The target is the YopX protein of Myroides odoratus.

Target sequence: MIQANEVRIGNWIEYDNRFFQIDTIAEVFPTLNTGEFGIGVVDWNNIKPIELTEERLLQCGFIIRTQDDDAFAEYHHNGIFFKSTVFDVTEKCSVLVIIGLGKIEVHYLHQLQNLYFALTGKELEINL

Starting minibinder sequence: MFEVGKEYNEDQLPPFGSIPILSIRILEILEEDEEKGMALANVLMTYIDKDGETKTVPIIVRAKLKQ

The two are predicted to dock like this:
Amino acid sequence: MIQANEVRIGNWIEYDNRFFQIDTIAEVFPTLNTGEFGIGVVDWNNIKPIELTEERLLQCGFIIRTQDDDAFAEYHHNGIFFKSTVFDVTEKCSVLVIIGLGKIEVHYLHQLQNLYFALTGKELEINL
Amino acid sequence: MFEVGKEYNEDQLPPFGSIPILSIRILEILEEDEEKGMALANVLMTYIDKDGETKTVPIIVRAKLKQ
């Protein structure tokens, strides 16, 4: 379940088995960018995060790497490396960034968008 | 096109989502696309809540007029 303080305008979320970007945010309702379908006012309880998968990371411009027969995805921008966990049969993954002595790990597409923006000042280009 | 101060009812708006929207009254137009009949606007939205009560709330929405 997604709360208003977890998202930014432009974050990708799932509603009714379709993917939409958040268009506006209010505590009572989010609104979704539906293109030409009309007003996209929905209930906060009915939007879901999009799981990170190999397919989603490719749609984010990540490059597949192989090491010792393990496959994972990596994205590099200005010395910052975003690396996924190794892909397995579940297809779900997370993305990790090492920062100094710590690390940040995210599991959902909107979290990756927000992490990328926080670290680079730019929006991640995503082609869903 | 949408006009500030006007109220538009559900017959004039394409439906989307699960929230029953009865009307919007335009308070402020933020962005406009006249070719598509669309606007991003701050509105007073009158809707029916989960308990069946009519409520009005200020909200920014992207709306389209039915032709």
């Amino acid at each position: 379940m997604i709360q208003a303080n977890e998202v930014r305008i432009g974050n990708w979320i799932e509603y009714d088995n379709r993917f939409f970007q958040i268009d506006t945010i209010a505590e009572v309702f989010p609104t979704l960018n539906t293109g030409e379908f009309g007003i996209g006012v929905v209930d906060w309880n009915n939007i879901k995060p999009i799981e990170l998968t190999e397919e989603r990371l490719l749609q984010c411009g990540f490059i597949i790497r192989t090491q010792d027969d393990d496959a994972f995805a990596e994205y590099h921008h200005n010395g910052i490396f975003f690396k996924s966990t190794v892909f397995d049969v579940t297809e779900k993954c997370s993305v990790l960034v090492i920062i100094g002595l710590g690390k940040i790990e995210v599991h959902y597409l909107h979290q990756l968008q927000n992490l990328y923006f926080a670290l680079t000042g730019k929006e991640l280009e995503i082609n869903l | 096109m949408f006009e500030v101060g006007k109220e538009y009812n559900e017959d004039q708006l394409p439906p989307f989502g699960s929230i029953p929207i009865l009307s919007i009254r335009i308070l402020e137009i933020l962005e406009e696309d006249e070719e598509k009949g669309m606007a991003l606007a701050n509105v007073l939205m009158t809707y029916i809540d989960k308990d069946g009560e009519t409520k009005t709330v200020p909200i920014i929405v992207r709306a389209k007029l039915k032709q």

Nothing here comes from measurement; every structure and every outcome is a prediction.

Q: Would Pro14Glu + Glu34Pro strengthen how the binder grips the target?

A: No, predicted binding stays roughly where it was, and the starting design is retained. The binder's loop residue Pro14 only grazes target Phe37 and Gly38. Glu14 gains a backbone hydrogen bond with target Ile39, as does nearby binder Phe16. However, binder Phe16 and Ile24 stop packing against Ile39, so gains and losses may cancel. Binder position 34, in another loop, makes no lasting contact in either form.

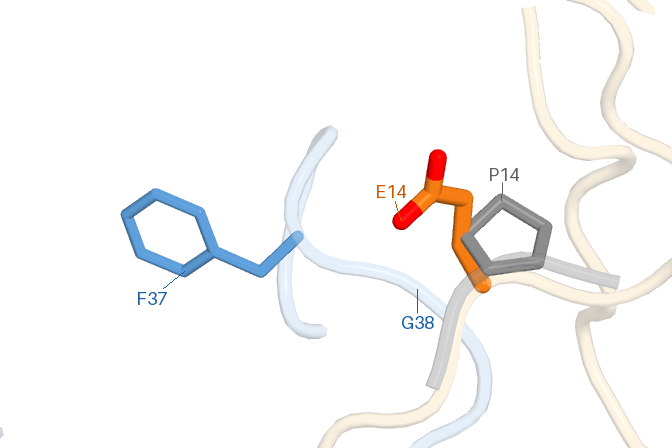
Pro14Glu beside target Phe37 and Gly38, with the old side chain gray, the new one orange and target residues blue. These views use one predicted model apiece and draw its polar contacts as dashes; some don't hold up in repeat predictions, and the text doesn't count them.

Q: What does Lys36Glu + Tyr47Gly do to the binder's affinity for the target?

A: It lowers the predicted affinity, and the variant cannot be placed reliably on the target. The binder's loop residue Lys36 normally forms a salt bridge with target Glu36, while Tyr47, in the binder's third strand, leans on target Phe29. Bringing like charges together and removing an aromatic ring could each hurt, but this step cannot separate them.

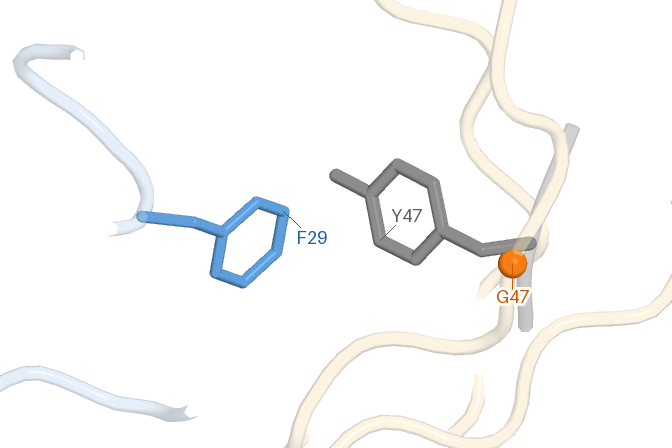
Tyr47Gly beside target Phe29.

Q: Assume Pro14Ile + Ala63Gly is introduced. Is binding predicted to drop?

A: No, it is predicted to rise, and this becomes the best design so far. Ile14 rests against target Gly38 and forms a backbone hydrogen bond with target Ile39. Binder Phe16 also bonds to that backbone and trades its packing on Ile39 for target Phe37 and Gly38. In the binder's fourth strand, Gly63 gives up most of alanine's contact with Ile39. Replacing a rigid proline may let the loop lie along the target, though the gain here belongs to the pair.

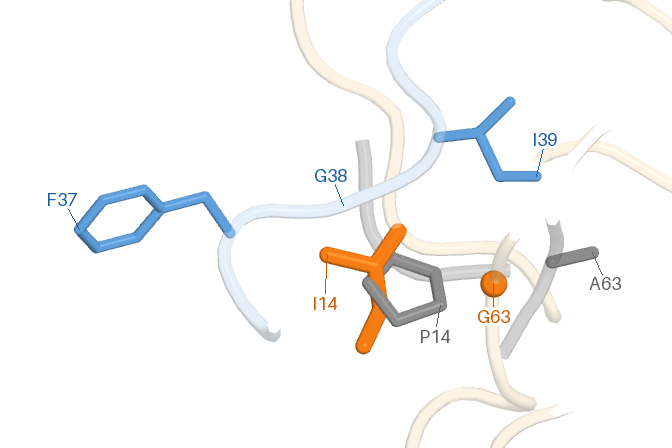
Pro14Ile + Ala63Gly with target Phe37, Gly38 and Ile39.

Q: Now, Ile14Leu: good idea or bad idea for binding?

A: A bad idea, by the prediction: binding drops, so Ile14 stays. Leucine keeps the backbone bond with target Ile39 but loses the packing against target Gly38. The two side chains match in size and are both hydrophobic, which suggests that shape matters, since isoleucine branches closer to the backbone.

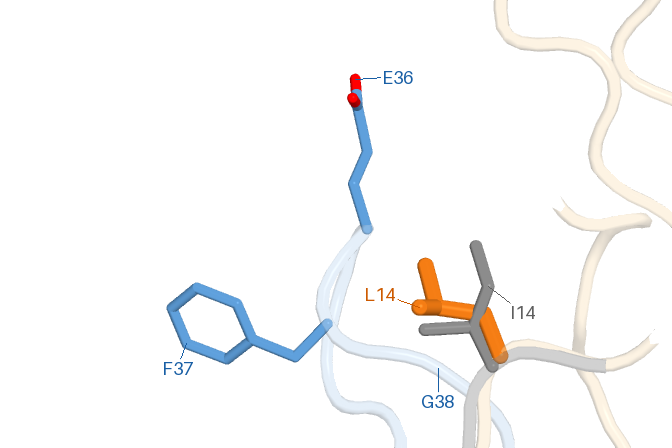
Ile14Leu near target Glu36, Phe37 and Gly38.

Q: What is the net effect on binding when the best design so far takes on Ile19Ala?

A: A large predicted loss, with no dependable bound arrangement. Ile19 reaches from the binder's loop to target Phe29, Val41 and Val42. Alanine's lone methyl group is probably too short to cover this hydrophobic patch and shield it from water.

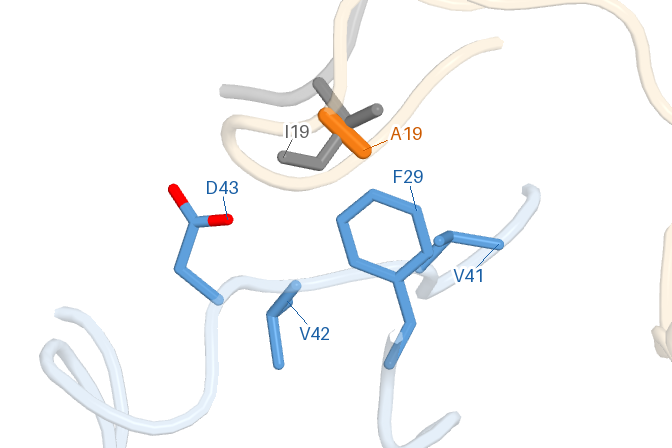
Ile19Ala with target Phe29, Val41, Val42 and Asp43.

Q: Would Ile14Asp + Tyr47Asn tighten the binder's hold?

A: No, the predicted hold is far weaker, and the binder's placement becomes uncertain. Ile14 against target Gly38 and Tyr47 against target Phe29 both give way to small polar residues. Such side chains are costly to pull out of water, a plausible problem at either site.

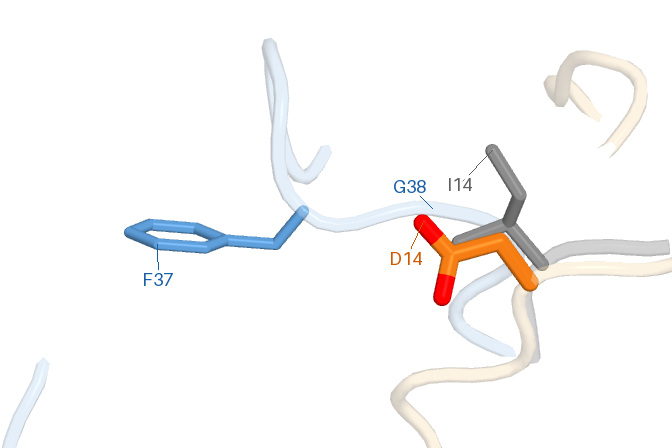
Ile14Asp beside target Phe37 and Gly38.

Q: What does Val57Thr do to affinity?

A: It raises the computed affinity, and the change is carried forward. In the binder's fourth strand, valine and threonine alike only brush target Val28, so the contacts do not explain the gain. Threonine keeps valine's branched shape while swapping a methyl for a hydroxyl, which might suit a position at the rim of the interface.

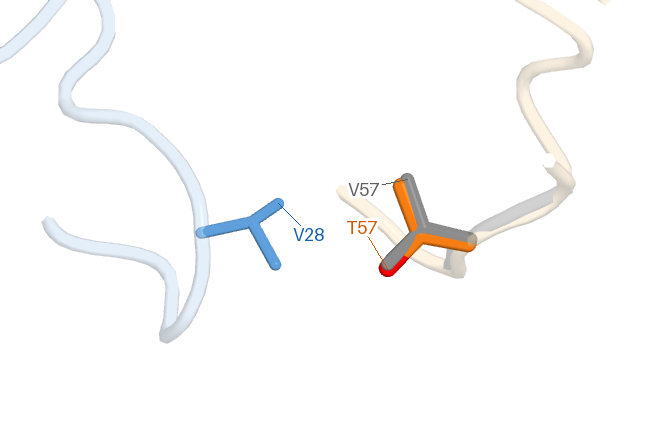
Val57Thr beside target Val28.

Q: Suppose Leu40Met is introduced. Is binding predicted to fall?

A: No, it is predicted to stay level, and Leu40 remains. In the binder's third strand, leucine scarcely reaches target Asp23, whereas the longer methionine lies against it. A nonpolar side chain probably has little to gain from touching a charged one.

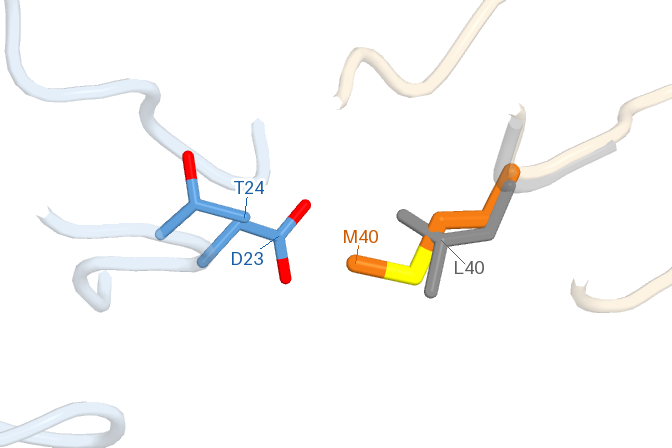
Leu40Met near target Asp23 and Thr24.

Q: How about Ile60Phe: good idea or bad?

A: Neither, really. Modelled binding holds steady, and Ile60 stays. Either residue in this fourth-strand position contacts target Thr24 and hydrogen-bonds to it through the backbone. With phenylalanine, a bond to target Thr31 disappears and one appears between binder Ser18 and target Tyr15. The larger ring seems to bring no net advantage.

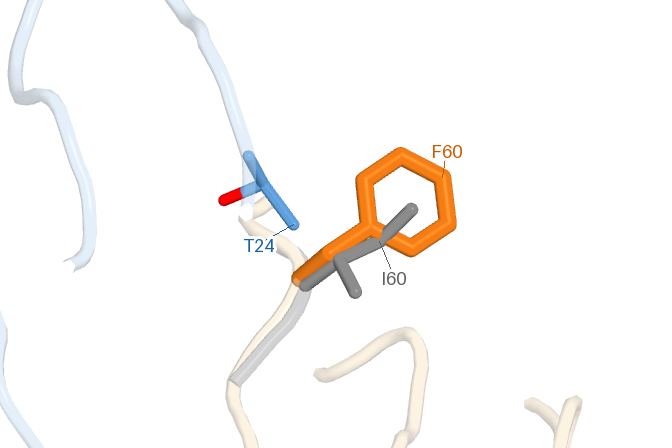
Ile60Phe beside target Thr24.

Q: What is the net effect of Met38Arg + Leu40Glu on binding?

A: A large predicted loss, leaving no trustworthy picture of the complex. Both positions lie in the binder's third strand, where Met38 rests on target Gly35 and Glu36 and Leu40 skims target Asp23. Arginine might seem a natural partner for Glu36, but it may sacrifice methionine's packing, and Glu40 may repel Asp23. Either change could be responsible.

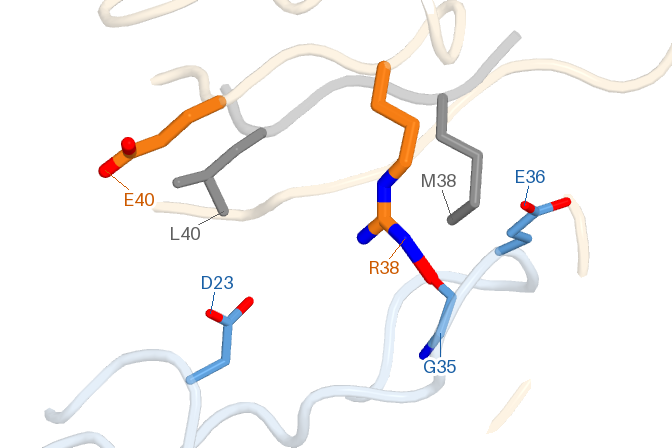
Met38Arg + Leu40Glu with target Asp23, Gly35 and Glu36.

Q: Would Phe16Glu + Arg62Pro strengthen the grip?

A: No, it greatly weakens the predicted grip, and no convincing binding mode emerges. The binder's loop residue Phe16 nestles among target Tyr15, Phe20, Thr34, Phe37, Gly38 and Gly40, an aromatic-rich site likely to disfavor a charge. Arg62, in the fourth strand, forms a salt bridge with target Asp23 and touches target Asn33. Proline removes that positive charge and may also distort the strand, so both changes are suspects.

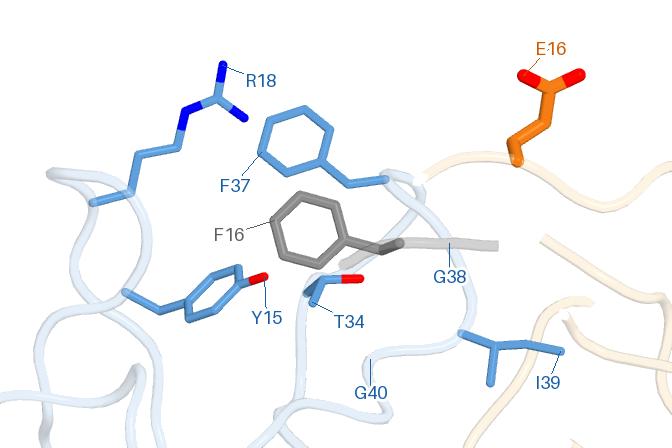
Phe16Glu, overlaid on the earlier design's pose, among target Tyr15, Arg18, Thr34, Phe37, Gly38, Ile39 and Gly40.

Q: What does Gly17Ser + Gly63Trp do to the binder's affinity?

A: It sharply lowers the predicted affinity. Both glycines make only glancing contact, while Ser17 in the loop touches and hydrogen-bonds to target Val41, and Trp63 in the fourth strand meets target Phe37. But the binder shifts, and its Ile14 loses both the packing on target Gly38 and the backbone bond with target Ile39. The added bulk may win new contacts at the price of a better overall fit.

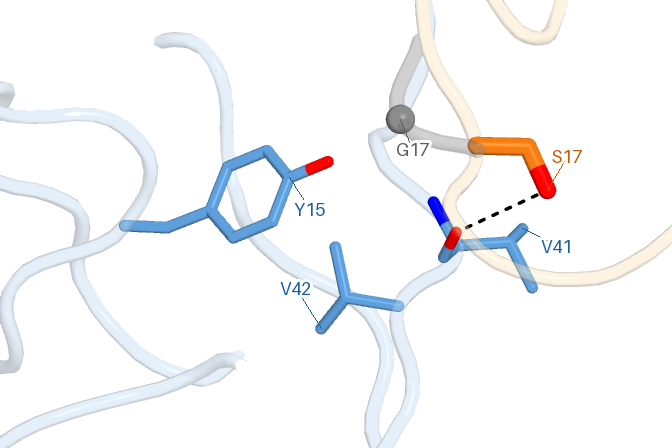
Gly17Ser near target Tyr15, Val41 and Val42.

Q: Assume Leu13Val + Lys64Val is introduced. Is binding expected to drop?

A: Yes, it is expected to drop steeply. Both are binder loop positions. Val13 still contacts target Ile39, as leucine does, but Val64 hardly reaches target Glu36 and cannot replace lysine's salt bridge. New hydrogen bonds from binder Ser18 to target Tyr15, Val41 and Asn46 do not compensate. The lost charge pair is a likely cause, although the shorter side chain at position 13 may contribute.

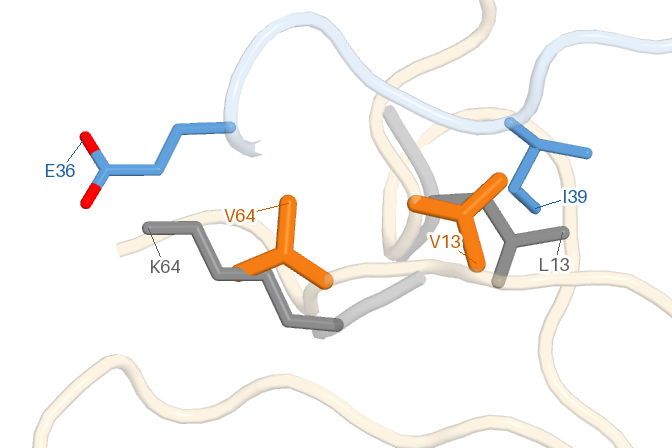
Leu13Val + Lys64Val with target Glu36 and Ile39.

Q: Take Gly17Trp + Arg62Ile: good idea or bad idea for binding?

A: Bad, as modelled: binding falls a long way, and where the binder sits is unclear. Tryptophan may crowd the loop where glycine just skirts target Tyr15, Val41 and Val42. Isoleucine generally suits a strand, but it cannot supply Arg62's salt bridge to target Asp23. Their separate costs are unknown.

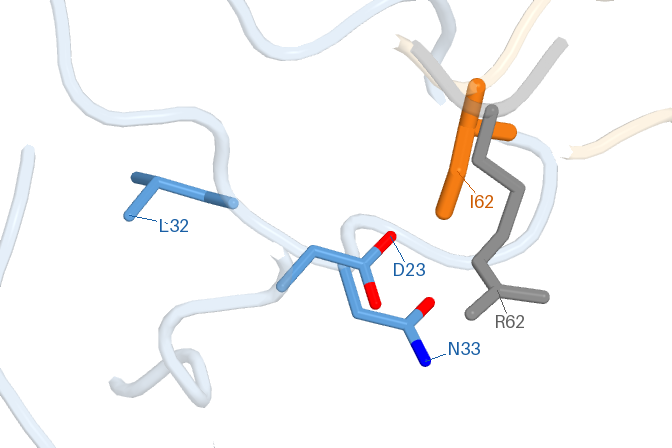
Arg62Ile, overlaid on the earlier design's pose, near target Asp23, Leu32 and Asn33.

Q: What is the net effect when the best design so far is altered by Ile19Met?

A: A net loss in predicted binding. Methionine covers the same target residues as isoleucine, Phe29, Val41 and Val42, yet binder Ile14 and Phe16 lose their backbone bonds with target Ile39. The longer side chain may nudge the loop out of line. Together with the alanine result, this suggests that position 19 needs a particular shape as well as hydrophobicity.

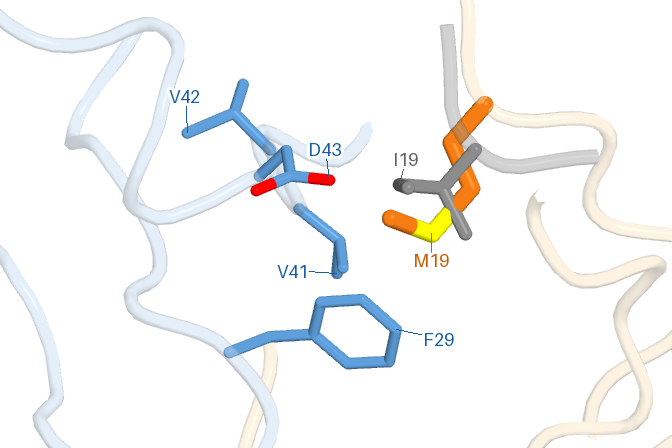
Ile19Met with target Phe29, Val41, Val42 and Asp43.

Q: Would Ile59Asn strengthen the binder's hold on the target?

A: Yes, predicted binding strengthens, and this becomes the best design so far. In the fourth strand, Ile59 contacts target Phe29, Thr31 and Val41, whereas Asn59 lies against target Ala26. Binder Ile60 loses its bond to Thr31, but binder Ser18 gains packing and a hydrogen bond with target Tyr15, plus a backbone bond with Val41. Removing isoleucine may give the loop room to settle, outweighing the lost hydrophobic contact.

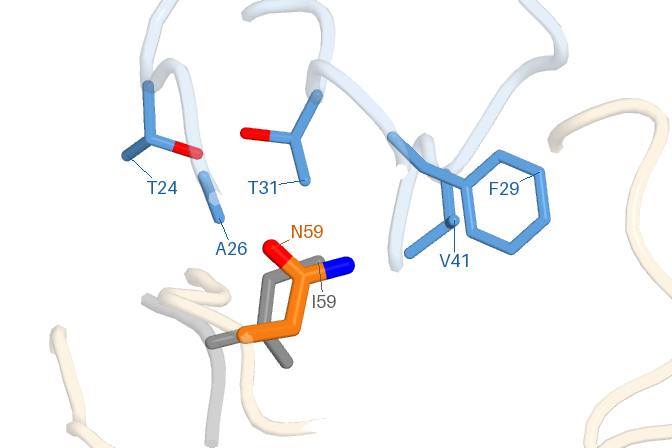
Ile59Asn among target Thr24, Ala26, Phe29, Thr31 and Val41.

Q: What does Ile14Pro do to affinity for the target?

A: It lowers the computed affinity, so Ile14 is kept. Proline still touches target Gly38, but it has no backbone NH to donate, and the bond with target Ile39 disappears. So do the backbone bonds from binder Phe16 to Ile39 and from binder Ile19 to target Val41. Because this step restores the starting residue alone, it shows that isoleucine contributes in its own right, probably by helping to align the loop.

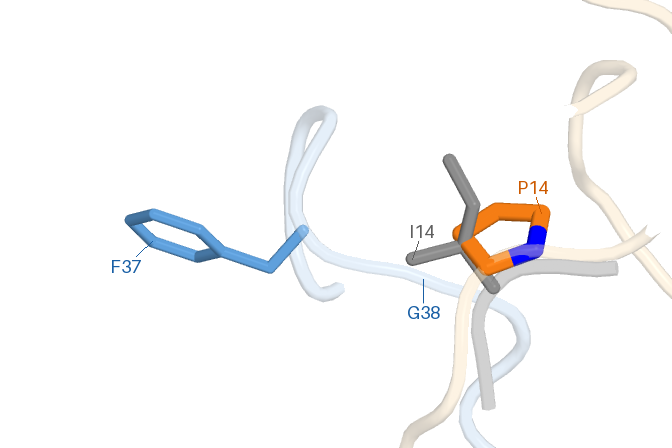
Ile14Pro beside target Phe37 and Gly38.

Q: Suppose Ile14Leu + Met45Gln is introduced. Is binding predicted to drop?

A: Yes, it is predicted to drop heavily, and neither change is kept. This time Leu14 preserves the contacts with target Gly38 and Ile39. In the third strand, Gln45 retains methionine's contact with target Phe29 but loses target Val41, and binder Ser18 loses its bonds to Val41 and target Asp43. A polar amide may suit this hydrophobic patch poorly, but leucine alone is already unfavorable in an earlier design, so glutamine cannot take all the blame.

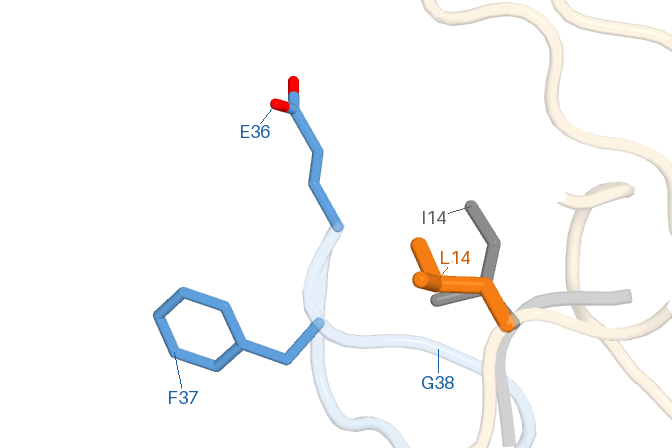
Ile14Leu with target Glu36, Phe37 and Gly38.

The best design overall carries Pro14Ile + Val57Thr + Ile59Asn + Ala63Gly. It is predicted to bind far better than the starting design, with a confidently modelled interface.

Final sequence: MFEVGKEYNEDQLIPFGSIPILSIRILEILEEDEEKGMALANVLMTYIDKDGETKTTPNIVRGKLKQ

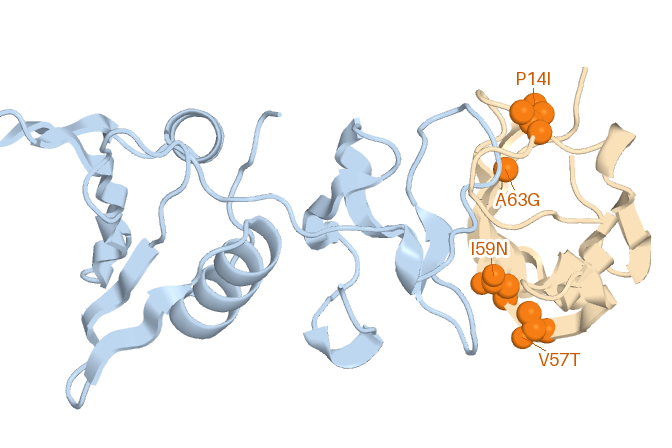
The whole final complex, with the target pale blue, the binder pale orange and the side chains that differ from the start as orange spheres.

The predictions favor a binder whose loop from Leu13 to Ile19 lies along the target and forms backbone hydrogen bonds with target Ile39 and Val41. In that loop, they prefer isoleucine at position 14 over leucine or proline, and isoleucine at 19 over alanine or methionine. The favored design also keeps aromatic Phe16 against target Tyr15 and Phe20, a small Gly17 and a hydrogen-bonding Ser18.

Around the loop, binder Met45 and Tyr47 cover target Phe29, binder Ile21 and Val61 cover target Ile39, and binder Met38 rests on target Gly35 and Glu36. The binder's positive Arg62 and Lys64 pair with target Asp23 and Glu36. Support for these residues comes only from contacts or paired changes, while single changes favor polar threonine at binder position 57 and asparagine at 59.

The predictions argue against charged or polar replacements at binder positions 16, 45 and 47, acidic residues facing the target's acids, lost salt bridges and added bulk at binder positions 17 and 63, though each is tested only alongside another change. They reward a well-seated loop more consistently than they reward extra side-chain contact.